# Design review: a nanobody against NrdI

The target was NrdI from Bacillaceae, a flavoprotein involved in assembling class Ib ribonucleoside-diphosphate reductase. The site was a patch of helices and adjoining loops that combined aromatic and aliphatic side chains with polar groups.

Target sequence: MLIVAYASLTGNVRRFIASLDGFESIEISSDTVIKSPFVLITYTTGKGQTPREVVHFLERGDNSKNLKGVIGSGNRNWGRNFCKGAKSVSSFYNVPLIHEFEMSGSLDDISIVTDKLKELKGRCKIDKMDTTE

Starting nanobody (VHH, 120 residues): EVQLLESGGGEVQPGGSLRLSCAASGFTFSSAKLSWYRQAPGKQREWVSVINVNGRTNYAESVKGRFTISRDNAKNTLYLQMSSLRAEDTAVYYCARYIFSSDDPEEKSWGQGTLVTVKP

The two are predicted to dock like this:
Amino acid sequence: MLIVAYASLTGNVRRFIASLDGFESIEISSDTVIKSPFVLITYTTGKGQTPREVVHFLERGDNSKNLKGVIGSGNRNWGRNFCKGAKSVSSFYNVPLIHEFEMSGSLDDISIVTDKLKELKGRCKIDKMDTTE
Amino acid sequence: EVQLLESGGGEVQPGGSLRLSCAASGFTFSSAKLSWYRQAPGKQREWVSVINVNGRTNYAESVKGRFTISRDNAKNTLYLQMSSLRAEDTAVYYCARYIFSSDDPEEKSWGQGTLVTVKP
Repeated sequence: MLIVAYASLTGNVRRFIASLDGFESIEISSDTVIKSPFVLITYTTGKGQTPREVVHFLERGDNSKNLKGVIGSGNRNWGRNFCKGAKSVSSFYNVPLIHEFEMSGSLDDISIVTDKLKELKGRCKIDKMDTTE
Repeated sequence: EVQLLESGGGEVQPGGSLRLSCAASGFTFSSAKLSWYRQAPGKQREWVSVINVNGRTNYAESVKGRFTISRDNAKNTLYLQMSSLRAEDTAVYYCARYIFSSDDPEEKSWGQGTLVTVKP
């Protein structure tokens, strides 16, 4: 089972999540625990940082061991800070940056993310069957 | 409070072997991103090896094939197995735990170091 964990400040990510069908989603807080494989969707703060609730969530217990990838929401007007919050997660935890989208995303963004999440969900089932621990 | 305590340093002949240990506490060891760094006299501290949260490892080119990073989650201990040691490996070796922070993405907790001397 693959969970979509997300953080949203102004509703952009929340609206994107509302358009994703077929996935269980959790809006994270600093005390959230997720014991299943998950993908994180996050915004970037005005200072180009990963949101504090995301940092605390990923550093809590074993949450980060279940992180399989990250998706970023941002604004291209920020230049090199575009989706930097997600890029920092990808770099620190050595997980794929699956996709980047602007604001609440386009229909194309929803389609691309849906396809990539379905593909990743299939890999998580295979890895569990192989008992590759 | 995060604590990292290196041990196992000493004097060794060229071509010899040594295993460094880093005893860790104050954080969830099994899900930490951990590394070894070294600092030779008069030089800047340089990265040697990393073990990522997902268990994948990587090495500086100068030590590939000679050094192996590993961890024992039951003992909360990080290791560096060093073999085929050379004079240029002489340095103080530091264990580091990476800290994911909104303010400083390069933040680390450091140990106090253990000296490795490769003698002629």

All structures and binding changes here were computed, and none was observed experimentally. Numbering runs sequentially along each chain and follows no antibody scheme.

The target's helices contributed V55, L58, E59, S64, K65, S88, V89, S91, F92 and Y93 to the site, and its loops contributed Q49, T50, G61, D62 and N94. Each trial modified the incumbent, the best design up to that point, and was compared with it.

## Trial 1: F100->L

The binder's F100, in CDR3, lay against target T50, V55, E59, S88, V89, F92 and Y93. With leucine there, the design scored below the incumbent and was dropped. The variant could not be placed reliably on the target. Leucine is hydrophobic but smaller and lacks a flat ring, so it probably filled this pocket less well.

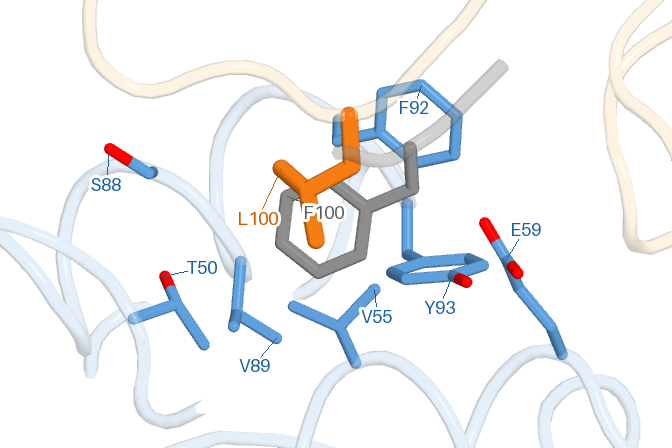
F100->L among target T50, V55, E59, S88, V89, F92 and Y93, with the old side chain gray, the new one orange and target residues blue. Each close-up shows one of several predicted models, with close polar atoms joined by dashes; some don't hold up in repeat predictions, and the text doesn't count them.

## Trial 2: Y98->I

Isoleucine replaced the binder's Y98, a CDR3 residue resting on target F92. The two designs came out about level in the prediction, and the incumbent stayed. I98 still met F92, suggesting that this contact did not require a ring. Elsewhere, binder S31 lost its hold on target G61 and K65, and binder V53 left target S64.

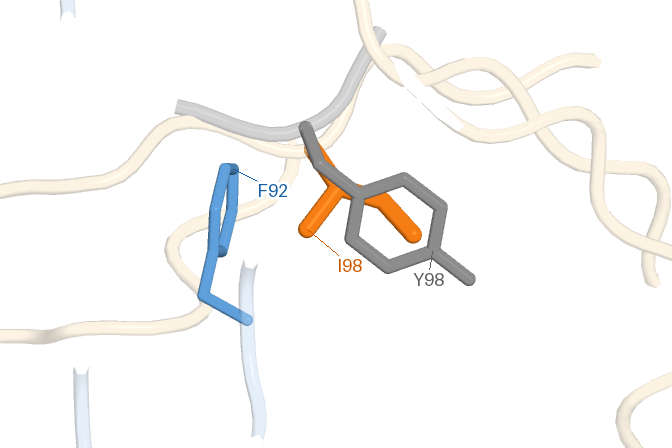
Y98->I beside target F92.

## Trial 3: S31->D

In CDR1, binder S31 hydrogen-bonded to the backbone of target G61 and touched K65. Aspartate was predicted to diminish binding sharply, and serine was kept. No dependable binding geometry emerged. A carboxylate cannot donate a hydrogen bond as a hydroxyl can, and it may also have been repelled by nearby target D62.

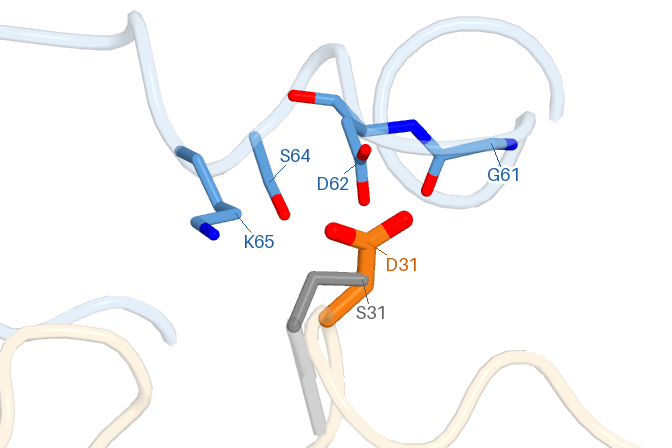
S31->D laid onto the earlier design's pose, near target G61, D62, S64 and K65.

## Trial 4: N52->F

The binder's N52, in CDR2, touched only target N94. With phenylalanine in its place, the design outperformed the incumbent in silico and succeeded it. F52 kept the N94 contact and also reached target F92. The added aromatic packing apparently outweighed losses elsewhere: the salt bridge from binder R97 to target E59, and the contacts of binder S31 and V53 with target K65 and S64, respectively.

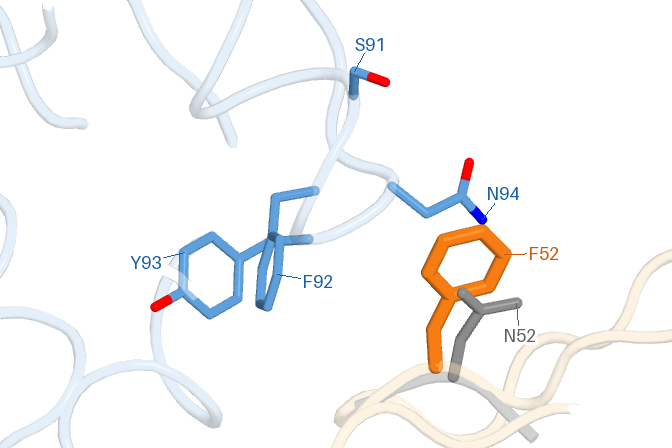
N52->F alongside target S91, F92, Y93 and N94.

## Trial 5: S30->Q and F100->M

Binder S30, in CDR1, only grazed target K65, while binder F100 occupied the pocket lined by V55, V89, F92 and Y93. Glutamine and methionine at these positions scored far below the incumbent, and neither was retained. The modelled complex was too uncertain to interpret. Flexible methionine may have been a poor stand-in for a rigid ring, but its effect could not be separated from that of Q30.

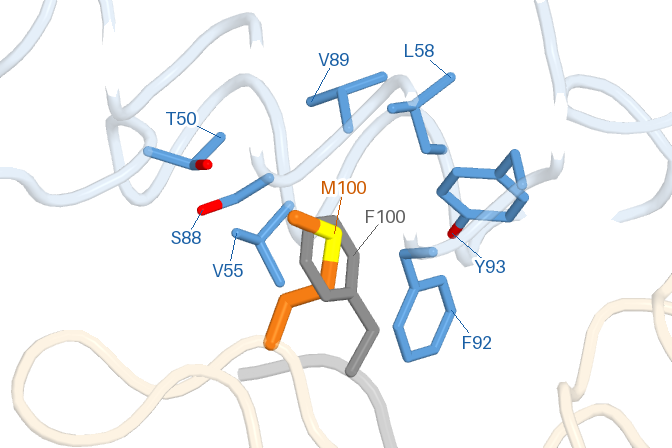
F100->M among target T50, V55, L58, S88, V89, F92 and Y93.

## Trial 6: K33->S and F100->N

The binder's K33, in CDR1, lay along target F92 and hydrogen-bonded to its backbone. It became serine, while the pocket residue F100 became asparagine. The pair came out far behind in the prediction and was discarded, with no trustworthy pose to examine. Serine was probably too short to reproduce the lysine's bond, and asparagine too polar for the pocket. Either could have accounted for the decline.

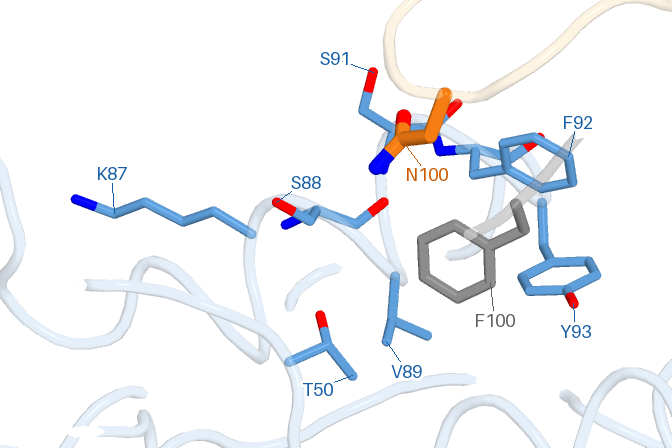
F100->N laid onto the earlier design's pose, with target residues including T50, S88, V89, F92 and Y93.

## Trial 7: F100->L

Leucine again replaced binder F100, this time in the design carrying F52, where the ring still met target T50, V55, E59, S88, V89, F92 and Y93. The variant underperformed by a wide margin in silico, so F100 stayed. Its placement was again uncertain. The extra packing from F52 evidently did not make the CDR3 ring dispensable.

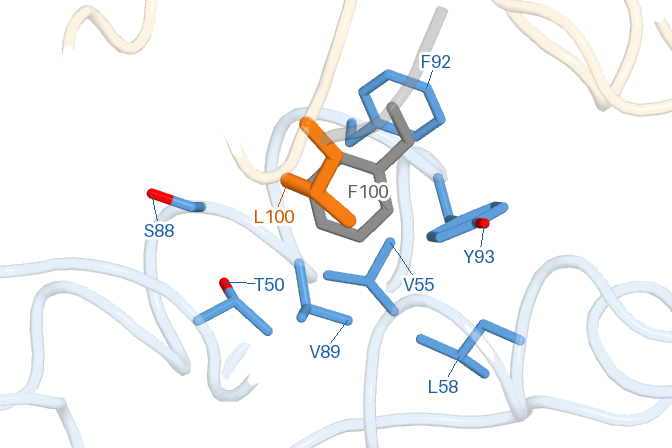
F100->L surrounded by target T50, V55, L58, S88, V89, F92 and Y93.

## Trial 8: Y98->I

Binder Y98, still resting on target F92, was changed to isoleucine in the design carrying F52. The substitution was predicted to boost binding, and the incumbent now held both F52 and I98. Isoleucine touched F92 as tyrosine had, so the contacts did not explain the gain. Since the same substitution was neutral in trial 2, a compact side chain may have fitted better once F52 shared that target residue.

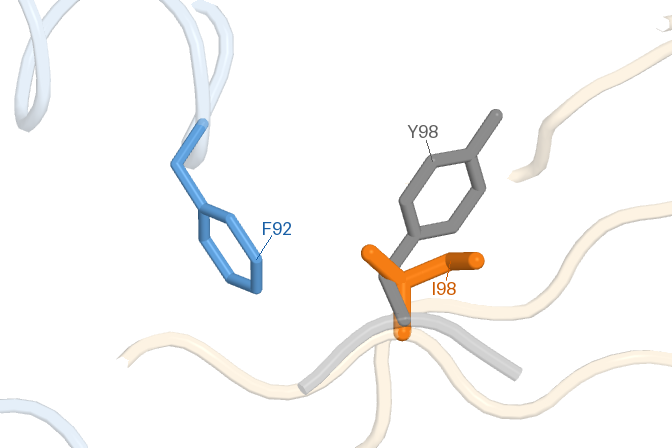
Y98->I next to target F92.

## Trial 9: S31->A and V53->I

In this incumbent, binder S31 only brushed target G61, D62 and K65, and binder V53, in CDR2, leaned on K65. Changing them to alanine and isoleucine gave a design that scored below the incumbent and was set aside. A31 made no consistent contact, whereas I53 kept K65 and added target Y93. Loss of the hydroxyl or crowding by isoleucine may have been responsible, but the trial did not distinguish them.

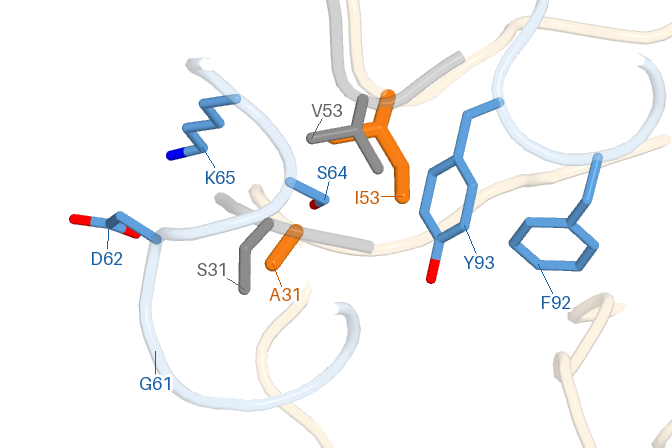
V53->I and S31->A with target G61, D62, S64, K65, F92 and Y93.

## Trial 10: F100->D and S102->D

Aspartate replaced both the pocket residue F100 and its CDR3 neighbor S102. The serine had touched target Q49, bonded to it through its own backbone, and hydrogen-bonded to the backbone of target T50. The pair was predicted to diminish binding greatly and was not kept. No reliable complex was obtained. Burying a charge in a largely nonpolar pocket was a likely cost, although D102 may have contributed.

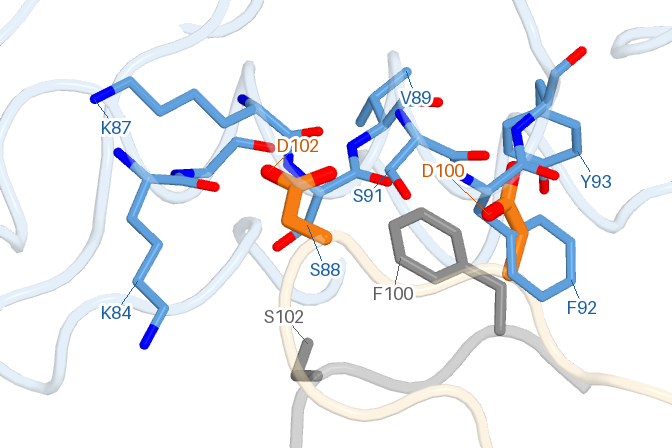
F100->D and S102->D laid onto the earlier design's pose, with target residues including K84, K87, S88, V89, F92 and Y93.

## Trial 11: F52->H

Binder F52 by now contacted target F92, Y93 and N94. Histidine there came out behind in the prediction, leaving the incumbent in place. H52 retained only N94, although binder V53 picked up target S64 and Y93. The smaller, more polar ring seemed less able to cover the target's aromatic surface, much like the original asparagine.

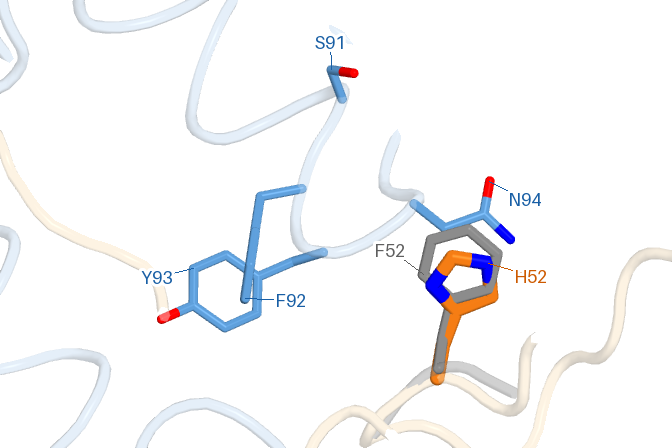
F52->H facing target S91, F92, Y93 and N94.

## Trial 12: F52->Y

The same binder phenylalanine, against target F92, Y93 and N94, was changed to tyrosine. This design scored about even with the incumbent, and F52 was retained. Y52 touched F92 and N94 but not Y93. Across the residues tried here, a six-membered ring reaching F92 appeared to be what mattered, with no evident benefit from the hydroxyl.

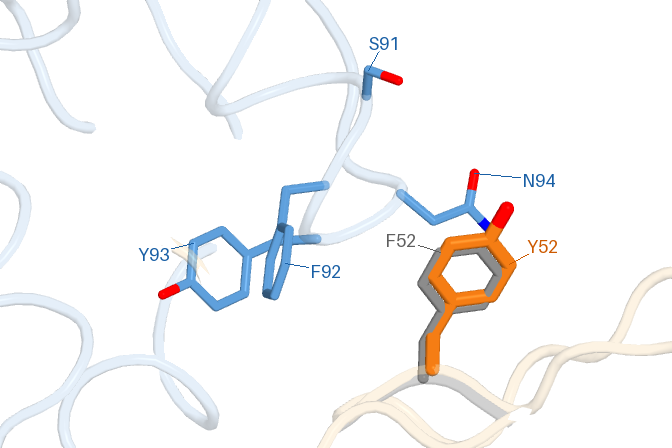
F52->Y facing target S91, F92, Y93 and N94.

## Trial 13: K33->F

Phenylalanine replaced binder K33, which lay against target F92 and bonded to its backbone. In silico the variant underperformed severely, and lysine stayed. The prediction settled on no convincing pose. A phenyl ring cannot supply that hydrogen bond, and its bulk may have crowded a surface already shared by binder F52, I98 and F100.

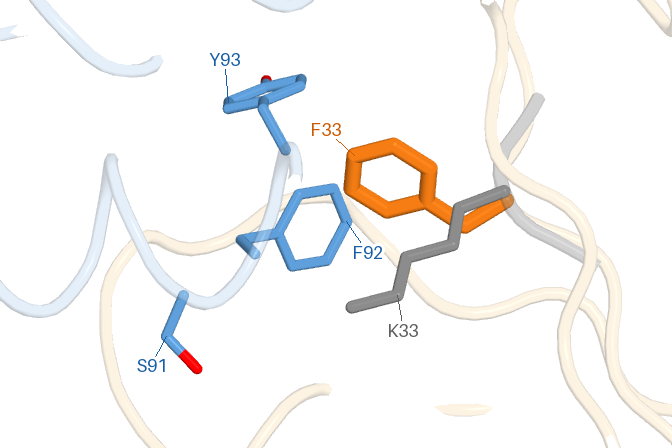
K33->F laid onto the earlier design's pose, beside target S91, F92 and Y93.

## Trial 14: S102->T

Binder S102, which touched target Q49 and hydrogen-bonded with Q49 and T50, became threonine. Predicted binding was essentially unchanged, and the substitution was not carried forward. T102 kept the backbone bond to Q49 but traded the T50 bond and Q49 packing for contact with target R52 and V55. Binder E106 also reached target F92. These gains and losses may have roughly cancelled.

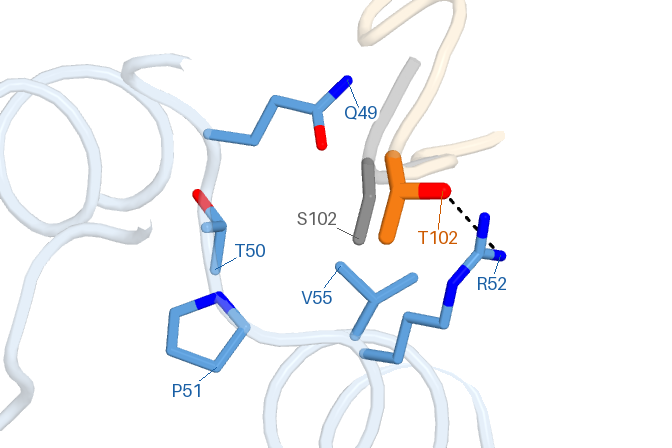
S102->T near target Q49, T50, P51, R52 and V55.

## Trial 15: V53->T and F100->L

Threonine replaced binder V53, which leaned on target K65, and leucine replaced binder F100 in its pocket. The result scored far below the incumbent and was dropped. L100 reached only target V55 and F92, and T53 touched Y93 instead of K65. Binder F52 lost target Y93, and binder N54 lost its bond to the backbone of target N94. Leucine's reduced reach supported the idea of an underfilled pocket, though T53 may have shared the cost.

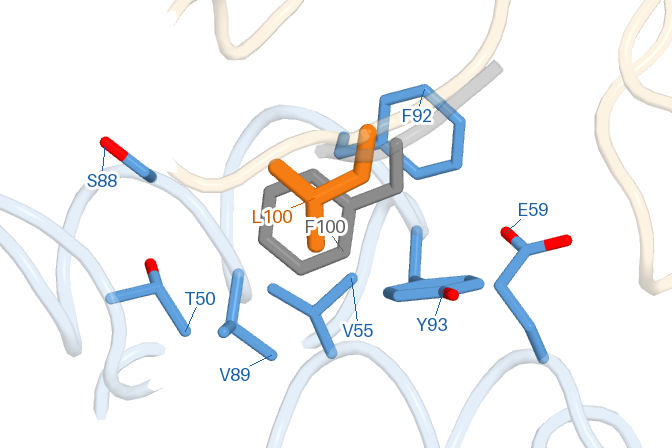
F100->L among target T50, V55, E59, S88, V89, F92 and Y93.

## Trial 16: R56->G and S102->G

The binder's R56, in CDR2, touched target N94 and bonded to its backbone, while binder S102 engaged target Q49 and T50. With glycine at both positions, the design came out ahead in the prediction and became the incumbent. G56 scarcely reached N94, and G102 formed a backbone-to-backbone hydrogen bond with T50. Binder D103 and E106 gained contact with target Q49 and F92, respectively, while binder F52 lost Y93. Glycine's freedom may have let the loops settle more favorably, but neither substitution was tested alone.

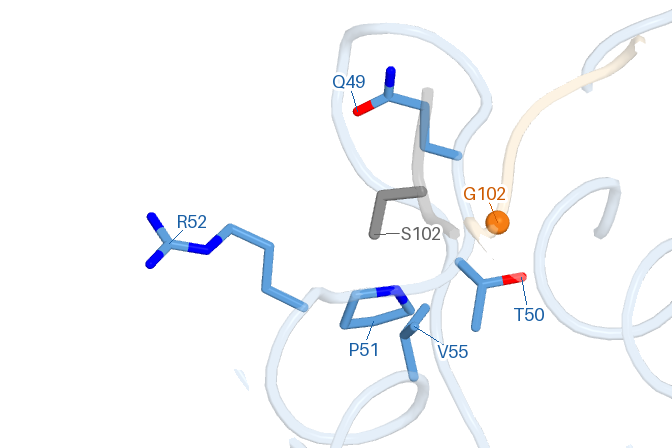
S102->G near target Q49, T50, P51, R52 and V55.

## The final design

The best design came from trial 16 and carried N52->F, R56->G, Y98->I and S102->G. In the prediction it scored far above the starting nanobody, and its interface was modelled with confidence.

Final sequence: EVQLLESGGGEVQPGGSLRLSCAASGFTFSSAKLSWYRQAPGKQREWVSVIFVNGGTNYAESVKGRFTISRDNAKNTLYLQMSSLRAEDTAVYYCARIIFSGDDPEEKSWGQGTLVTVKP

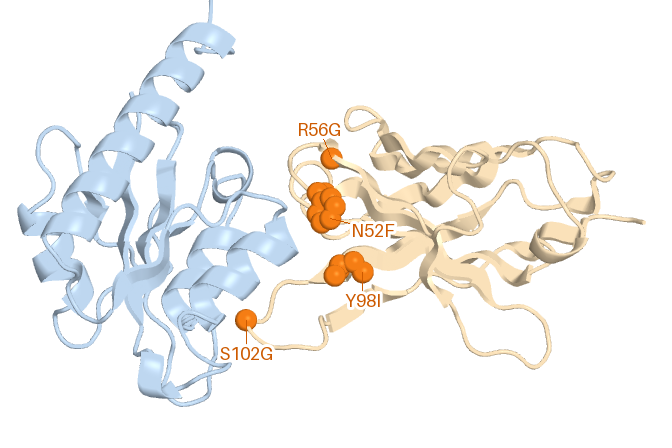
The whole final complex, with the target pale blue, the binder pale orange and the side chains that differ from the start as orange spheres.

## What this target wants from a binder

Above all, the predictions favored phenylalanine at binder position 100, in the pocket formed by target T50, V55, E59, S88, V89, F92 and Y93. They also favored surrounding target F92 with complementary binder side chains: phenylalanine or tyrosine at 52, lysine at 33 to bond to its backbone, and isoleucine at 98, which helped only once F52 was present.

At the edges, the favored design used small or polar residues. Binder S31 hydrogen-bonded to target G61, N54 to target N94, G102 to target T50 and D103 to target Q49, while V53 rested on target K65. The glycines at 56 and 102 were supported only as a pair.

The predictions argued against leucine at 100, aspartate at 31, phenylalanine at 33 and histidine at 52. Methionine, asparagine and aspartate at 100 also fared poorly, though always alongside another substitution, and A31 with I53 was disfavored. Close packing around target F92 and hydrogen bonds to the nearby backbone appeared to matter more than the starting salt bridge to target E59.